# A nanobody at the strand edge of an HPr protein

A glutamate near the target's N-terminus stands out at this site, with hydrogen bonds from the starting nanobody's framework and CDR2 converging on it. The target is a phosphotransferase system HPr family protein from Desulfomonile tiedjei. Every structure and binding effect described here is a computational prediction, not a measurement.

Target: MILNYELLETKLTVSNELGLHARVATMMVQAMQNYSSQVTLVKDGVEVDARSVLGLLLLAATPGCEITVRAYGPDSEQAIQEISRLIQNEEPEKG

Starting nanobody: EVQLVESGGGVVQPGGSLRLSCVASRIDISDRSMAWYRQTPGNQRDWLATIGISDRPSYADSVKGRFTVSRDNAKNTVYLQMNSLRPEDTALYYCRDGFYGYWGQGTLVTVSS

Predicted complex (target, then binder):
């Protein structure tokens, strides 16, 4: 069997209080270093690399907006779950 | 609490066709990828096909051209149309949710003459 990975897509709501701001974007880029999958986020037709802080900030994903996460690779499910945690949870230092 | 219920499996002759269904409850399939896998005894589950949010499908090489994945979001249901079936397609077929990774209980497909 030739290695084939499925492309997983999931629509998520940004519920983090401050949205996808600089701190969350940095945390996301750092977290993606632990995964092999290619991961992008899509908002309003704009698709950005989850490993690009500038790209993530350009989405302007505020609380309450919906984004689509697209992941391709051997750990795509785990990568999506980590992104879900980061955009739906409050920042750790607020707690 | 989340359930994925596969159906449509059965016994079919080589070259035949079957259409599998997967009805989801307590999740909305319209906001995530949904996938089909199959498993033979003693082996890991093999990925077959995935249908994305925009109804964009992808397939494993072993089934490309013979199997077609689709969805009906109004019925919260995913389908797998299987054509030109071969004895090696005999397996337990599973539906999987692409976000949480829930599995159904499977539906058995037997291809034999």
């Amino acid at each position: 069997m030739i290695l084939n990975y499925e492309l997983l897509e999931t629509k998520l709501t940004v519920s983090n209080e401050l949205g996808l701001h600089a701190r969350v974007a940095t945390m996301m880029v750092q977290a993606m270093q632990n995964y092999s999958s290619q991961v992008t986020l899509v908002k309003d037709g704009v698709e950005v690399d989850a490993r690009s802080v500038l790209g993530l900030l350009l989405l302007a994903a505020t609380p309450g907006c919906e984004i689509t996460v697209r992941a391709y690779g051997p750990d795509s499910e785990q990568a999506i779950q980590e992104i879900s945690r980061l955009i739906q949870n409050e920042e750790p230092e607020k707690g | 609490e989340v359930q994925l219920v596969e159906s449509g499996g059965g016994v079919v002759q080589p070259g035949g066709s079957l259409r599998l269904s997967c009805v989801a409850s307590r999740i909305d399939i319209s906001d995530r990828s949904m996938a089909w896998y199959r498993q033979t005894p003693g082996n890991q589950r093999d990925w077959l096909a995935t249908i994305g949010i925009s109804d964009r499908p992808s397939y494993a090489d072993s089934v490309k051209g013979r199997f077609t994945v689709s969805r009906d979001n109004a019925k919260n249901t995913v389908y797998l149309q299987m054509n030109s079936l071969r004895p090696e397609d005999t397996a337990l077929y599973y539906c999987r949710d692409g976000f949480y990774g829930y599995w159904g209980q499977g539906t058995l497909v037997t291809v034999s003459s």

Numbering runs sequentially along each chain, without an antibody scheme. The glutamate is the target's Glu6, in a loop leading into a strand, Leu8 to Leu12. The binder's CDR1 pairs with that strand backbone to backbone, while CDR3 reaches the neighboring helix, Glu77 to Ser84. Each variant alters the working design, the best binder so far.

## CDR1 and CDR2 along the strand

The sequence containing S33A/T50N/G52A/I53V is predicted to bind much more loosely. The binder's Ser33 hydrogen-bonds to the backbone of target Glu9, and alanine lacks its hydroxyl. The binder's Thr50 bond to target Glu6 and Ile53 packing along the strand may also suffer, but no reliable pose emerges to tell.

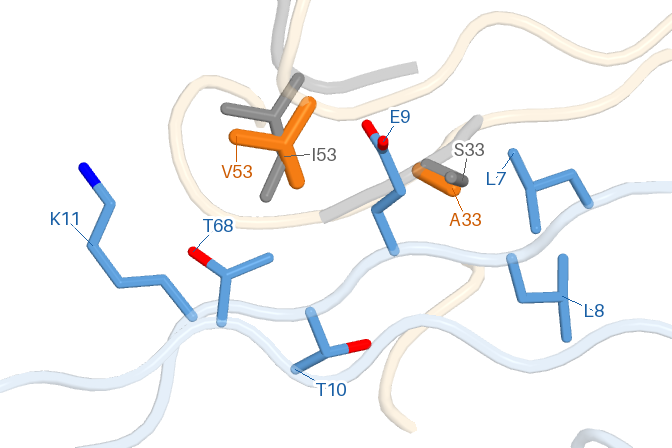
S33A and I53V overlaid on the earlier pose near Glu9 and Thr10, with old side chains gray, new ones orange and target residues blue. Only one of the repeated predictions is pictured each time, with dashes for its possible hydrogen bonds; the text counts only contacts that most of the models share.

T50K/G52N, compared with the working design, is predicted to reduce affinity sharply. Lysine might seem a natural partner for target Glu6, but it is much longer than the threonine bonded there. The complex is too uncertain to show whether either new side chain fits.

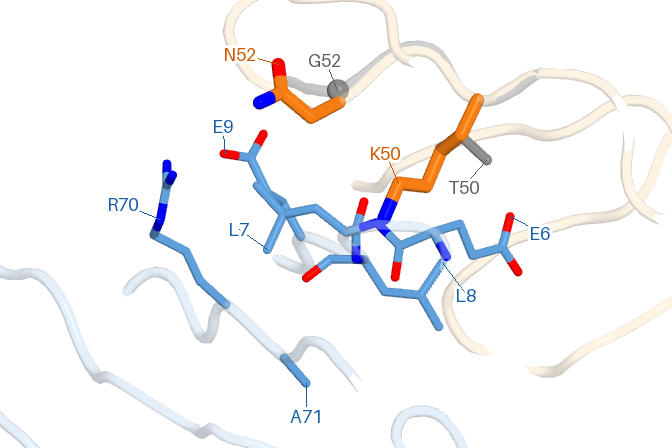
T50K and G52N overlaid on the earlier pose near target Glu6 and Glu9.

S54R is expected to impair binding. The binder's Ser54 only grazes target Glu9. Arginine offers that glutamate an opposite charge, yet no dependable pose results, and the contacts leave the loss unexplained.

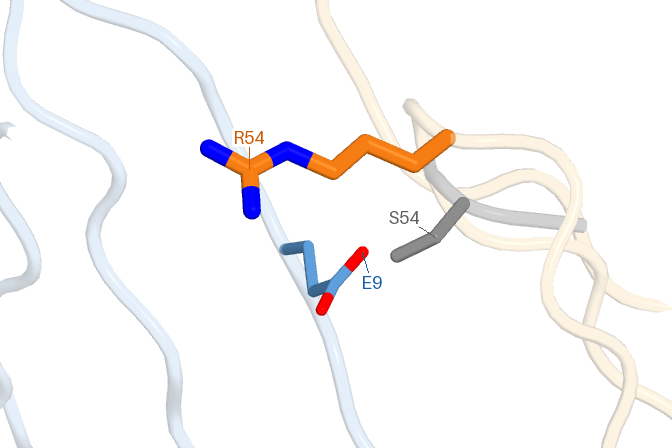
S54R beside target Glu9.

## Between strand and helix

By the model's reckoning, R32H/I53T/R56D/F99L is a weaker binder, with no settled pose. The binder's Phe99, in CDR3, lies against target Thr10, Leu12, Ile80, Gln81 and Ser84, and leucine may cover that patch less well. Removing the binder's Arg56 from beside the like-charged target Arg70 does not rescue the set.

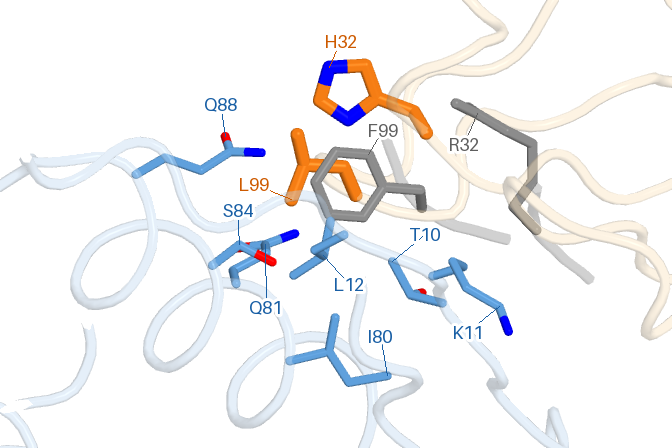
F99L and R32H near target Thr10, Leu12 and Ile80.

D31Y/F99M/Y100F/G101K is predicted to be unfavorable for binding, and its placement is uncertain. The binder's Asp31 rests on target Lys11, while its residues 100 and 101 only skim the helix. Losing an acid beside the lysine, or the ring at 99, could be responsible.

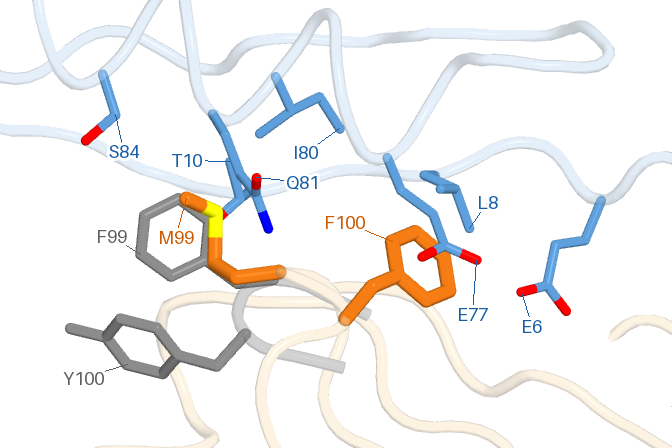
F99M and Y100F near target Thr10, Ile80 and Gln81.

After R32H/I53L, the binder is predicted to bind more tightly. Its His32 hydrogen-bonds to target Thr10, where arginine only packed. Its Leu53 keeps the backbone bond to target Glu9 but leaves Lys11, which now forms a salt bridge with binder Asp31. Binder Asp61 also gains a hydrogen bond to target Asn4, while Phe99 loses its packing on target Gln81. The new polar contacts may explain the gain, and both substitutions enter the working design.

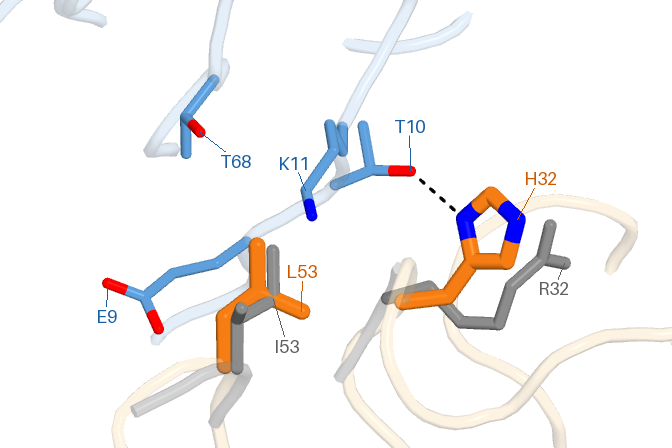
I53L and R32H near target Glu9, Thr10 and Lys11.

## The CDRs across loop, strand and helix

The S33T/T50Q/Y59F/R96L sequence is expected to bind far more loosely, and it yields no trustworthy pose. Leucine cannot replace the salt bridge from binder Arg96 to target Glu77. The binder's hydrogen-bonding side chains at 33 and 50 change too, so the cause stays open.

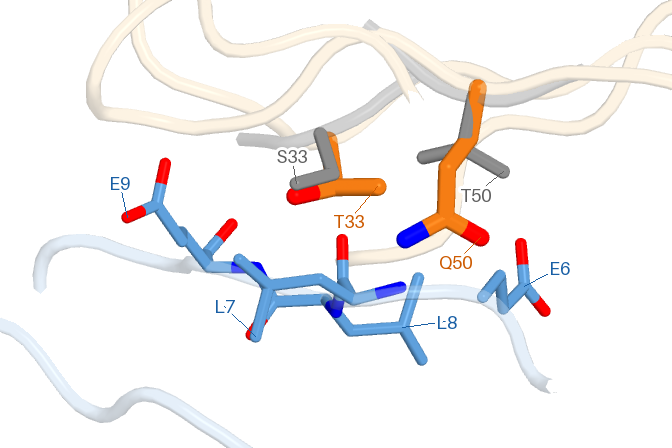
T50Q and S33T overlaid on the earlier pose near target Glu6 and Glu9.

S58M/F99T is predicted to reduce affinity greatly. The binder's Ser58 hardly meets the target, so the likelier cause is the small, polar threonine at 99 facing target Leu12 and Ile80. No firm pose confirms this.

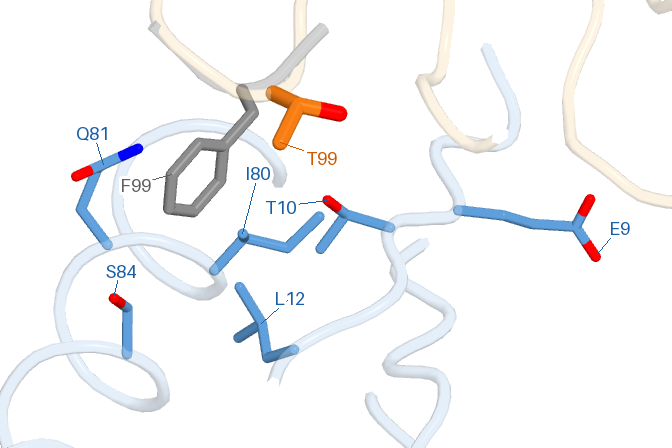
F99T overlaid on the earlier pose near target Leu12 and Ile80.

L53S/F99H is computed to impair binding severely, leaving the pose unresolved. Serine offers little of leucine's packing surface to target Glu9 and Thr10. Histidine keeps a ring at 99, but a smaller, more polar one that may suit the hydrophobic patch poorly.

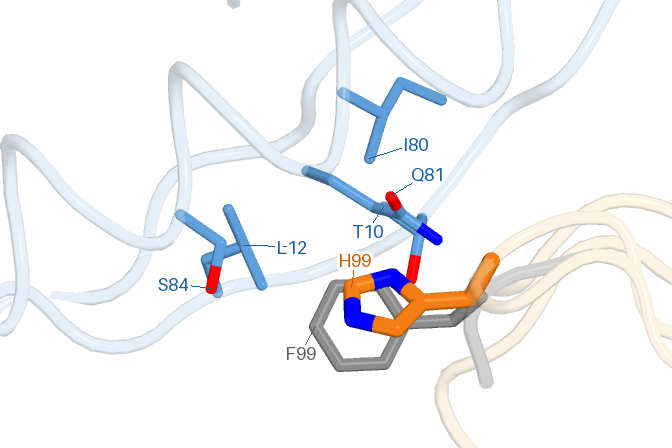
F99H near target Thr10, Leu12 and Ile80.

The model rates L53I/F99L a much weaker binder and cannot place it with confidence. Isoleucine at 53 packed along the target strand in the starting design, so suspicion falls mainly on losing the flat ring at 99.

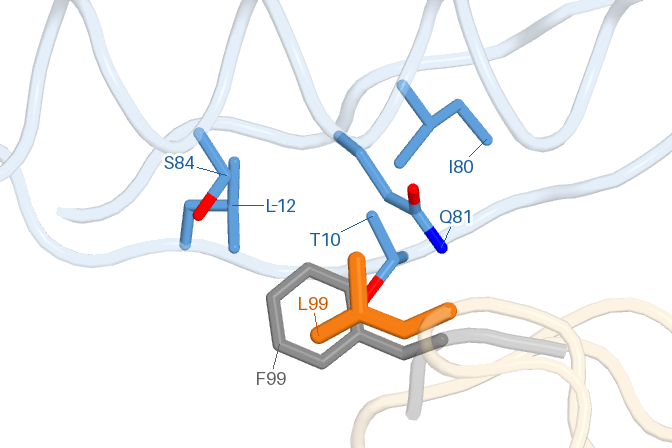
F99L near target Leu12, Ile80 and Ser84.

S33M/G52H is predicted to be strongly unfavorable for binding. Methionine removes the hydroxyl that bonds to the backbone of target Glu9, and both substitutions add bulk beside that residue. Crowding is plausible, though no clear pose shows it.

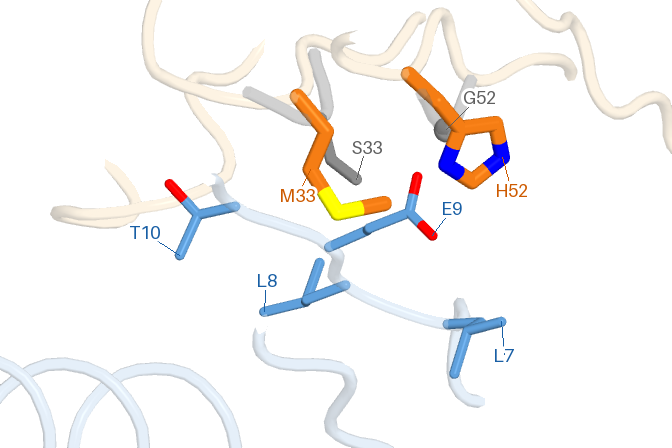
S33M and G52H near target Leu8 and Glu9.

After S33M/R96W, the binder is expected to bind far more loosely, again without a convincing pose. It gives up both the serine's bond to target Glu9 and the arginine's salt bridge to target Glu77, and either loss could matter.

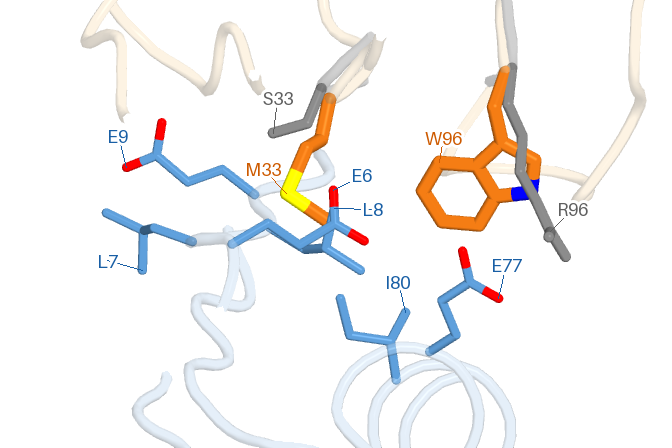
S33M and R96W overlaid on the earlier pose near target Glu9 and Glu77.

The sequence containing F99Y is predicted to bind about as tightly as the working design. Tyrosine preserves the ring's packing and the backbone bond to target Gln81, and adds a hydrogen bond to target Ser84. That bond may only repay the cost of taking the hydroxyl out of water. Phenylalanine stays.

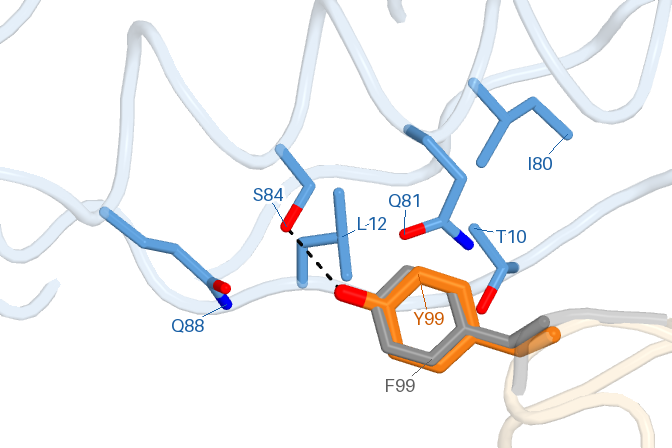
F99Y near target Leu12, Ile80 and Ser84.

L53I/R56L/G98E/F99L is expected to reduce affinity steeply, and its pose is unreliable. It repeats the unfavorable pair at 53 and 99. It also puts an acid at binder position 98, close to target Leu8 in a region flanked by glutamates.

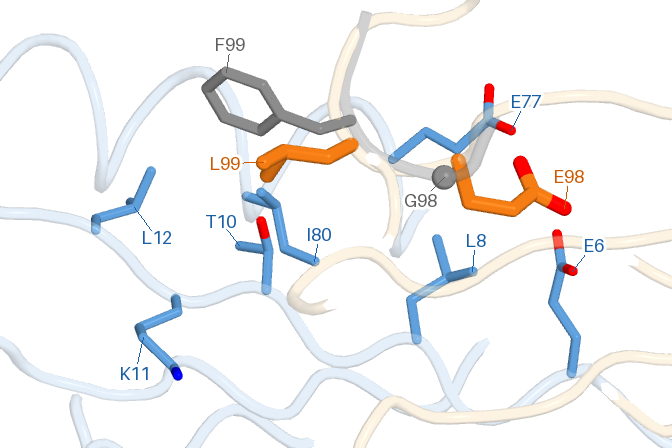
F99L and G98E overlaid on the earlier pose near target Glu6, Leu8 and Ile80.

## Around Glu6, Leu7 and Glu9

G52L is predicted to improve binding. Glycine only brushed target Glu9, whereas leucine packs on both Leu7 and Glu9, apparently filling unused space. The binder's Ser33 shifts its packing from target Leu8 to Glu9, its Ala35 meets Glu6, and its Phe99 regains Gln81. The hydrogen bonds from binder Thr50 and Asp61 disappear, which suggests they are dispensable. Leu52 joins the working design.

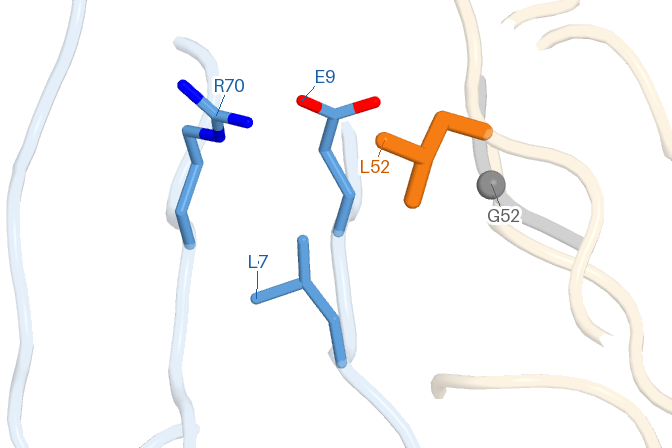
G52L near target Leu7, Glu9 and Arg70.

By the model's reckoning, H32Q/L53N is a far weaker binder. Glutamine may not reproduce histidine's bond to target Thr10, and asparagine puts a polar group where leucine packed along the strand. With the pose in doubt, both remain guesses.

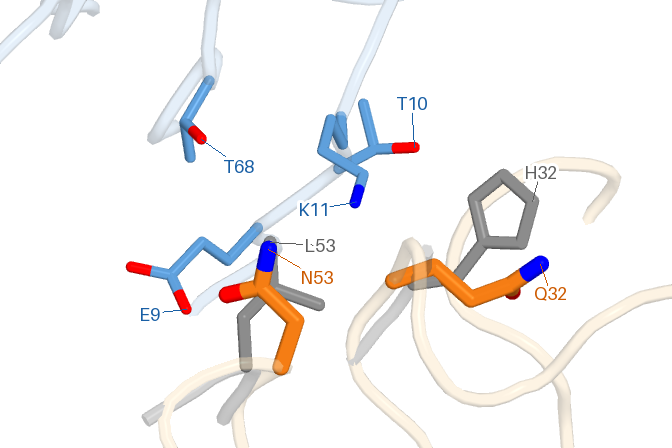
L53N and H32Q overlaid on the earlier pose near target Glu9, Thr10 and Lys11.

D31A/L52Y/S54D/G98R is predicted to be very unfavorable for binding. Here the pose holds and even gains contacts. The binder's Arg98 forms salt bridges with target Glu6 and Glu77, its Arg56 pairs with Glu9, and its Tyr52 bonds to the Leu7 backbone. However, binder Ala31 loses the salt bridge and packing with target Lys11, and binder Asp54 sits near the like-charged Glu9. These costs may outweigh the gains, so extra contacts alone are a poor guide.

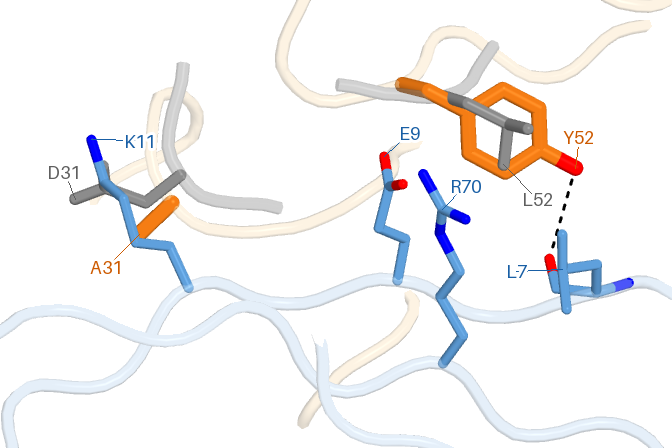
D31A and L52Y near target Leu7, Glu9 and Lys11.

After D28T/T50H/D55G/Y59D, the binder is expected to bind more tightly. Threonine at 50 only packed on target Glu6, while histidine also packs on Leu7 and hydrogen-bonds to its backbone. The binder's Trp47 gains contact with target Tyr5, its Arg56 no longer sits near target Arg70, and its Leu53 loses packing on target Thr10. Positions 28, 55 and 59 make no lasting contact, so His50 is the likeliest contributor, though it is not tested alone. All four substitutions are kept.

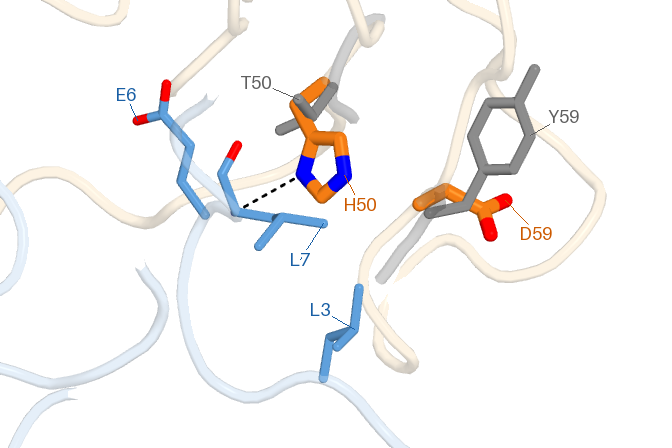
T50H and Y59D near target Leu3, Glu6 and Leu7.

## What the target wants from a binder

The best design overall carries D28T/R32H/T50H/G52L/I53L/D55G/Y59D. It is predicted to bind far better than the starting nanobody, with moderate confidence in the modelled interface.

Final nanobody: EVQLVESGGGVVQPGGSLRLSCVASRITISDHSMAWYRQTPGNQRDWLAHILLSGRPSDADSVKGRFTVSRDNAKNTVYLQMNSLRPEDTALYYCRDGFYGYWGQGTLVTVSS

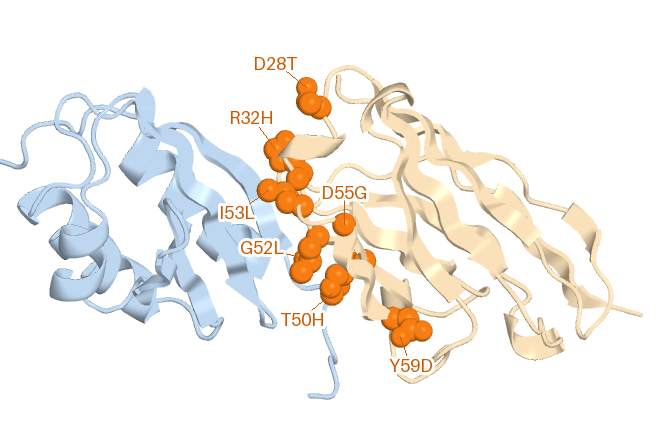
The final complex, with the target pale blue, the binder pale orange and side chains that differ from the start as orange spheres.

Along the target strand, the predictions favor backbone pairing supported by binder Asp31 beside Lys11, His32 bonding to Thr10, and a small Ser33 bonding to the Glu9 backbone. They favor leucines at binder positions 52 and 53, the first covering target Leu7 and Glu9 and the second resting on Glu9. Around target Glu6, the favored design keeps framework Tyr37 and Trp47 and adds His50, which reaches the Leu7 backbone. At the helix, it pairs binder Arg96 with target Glu77 and sets a large aromatic ring at 99, phenylalanine or tyrosine, against target Leu12 and Ile80.

The predictions disfavor arginine at binder position 54. They also weigh against replacing Ser33 or Arg96, small polar side chains at 53, and non-aromatic or more polar, smaller residues at 99, although that evidence comes from combined substitutions. Overall, they favor close packing and hydrogen bonds to the target's backbone over simply adding positive charge near its glutamates.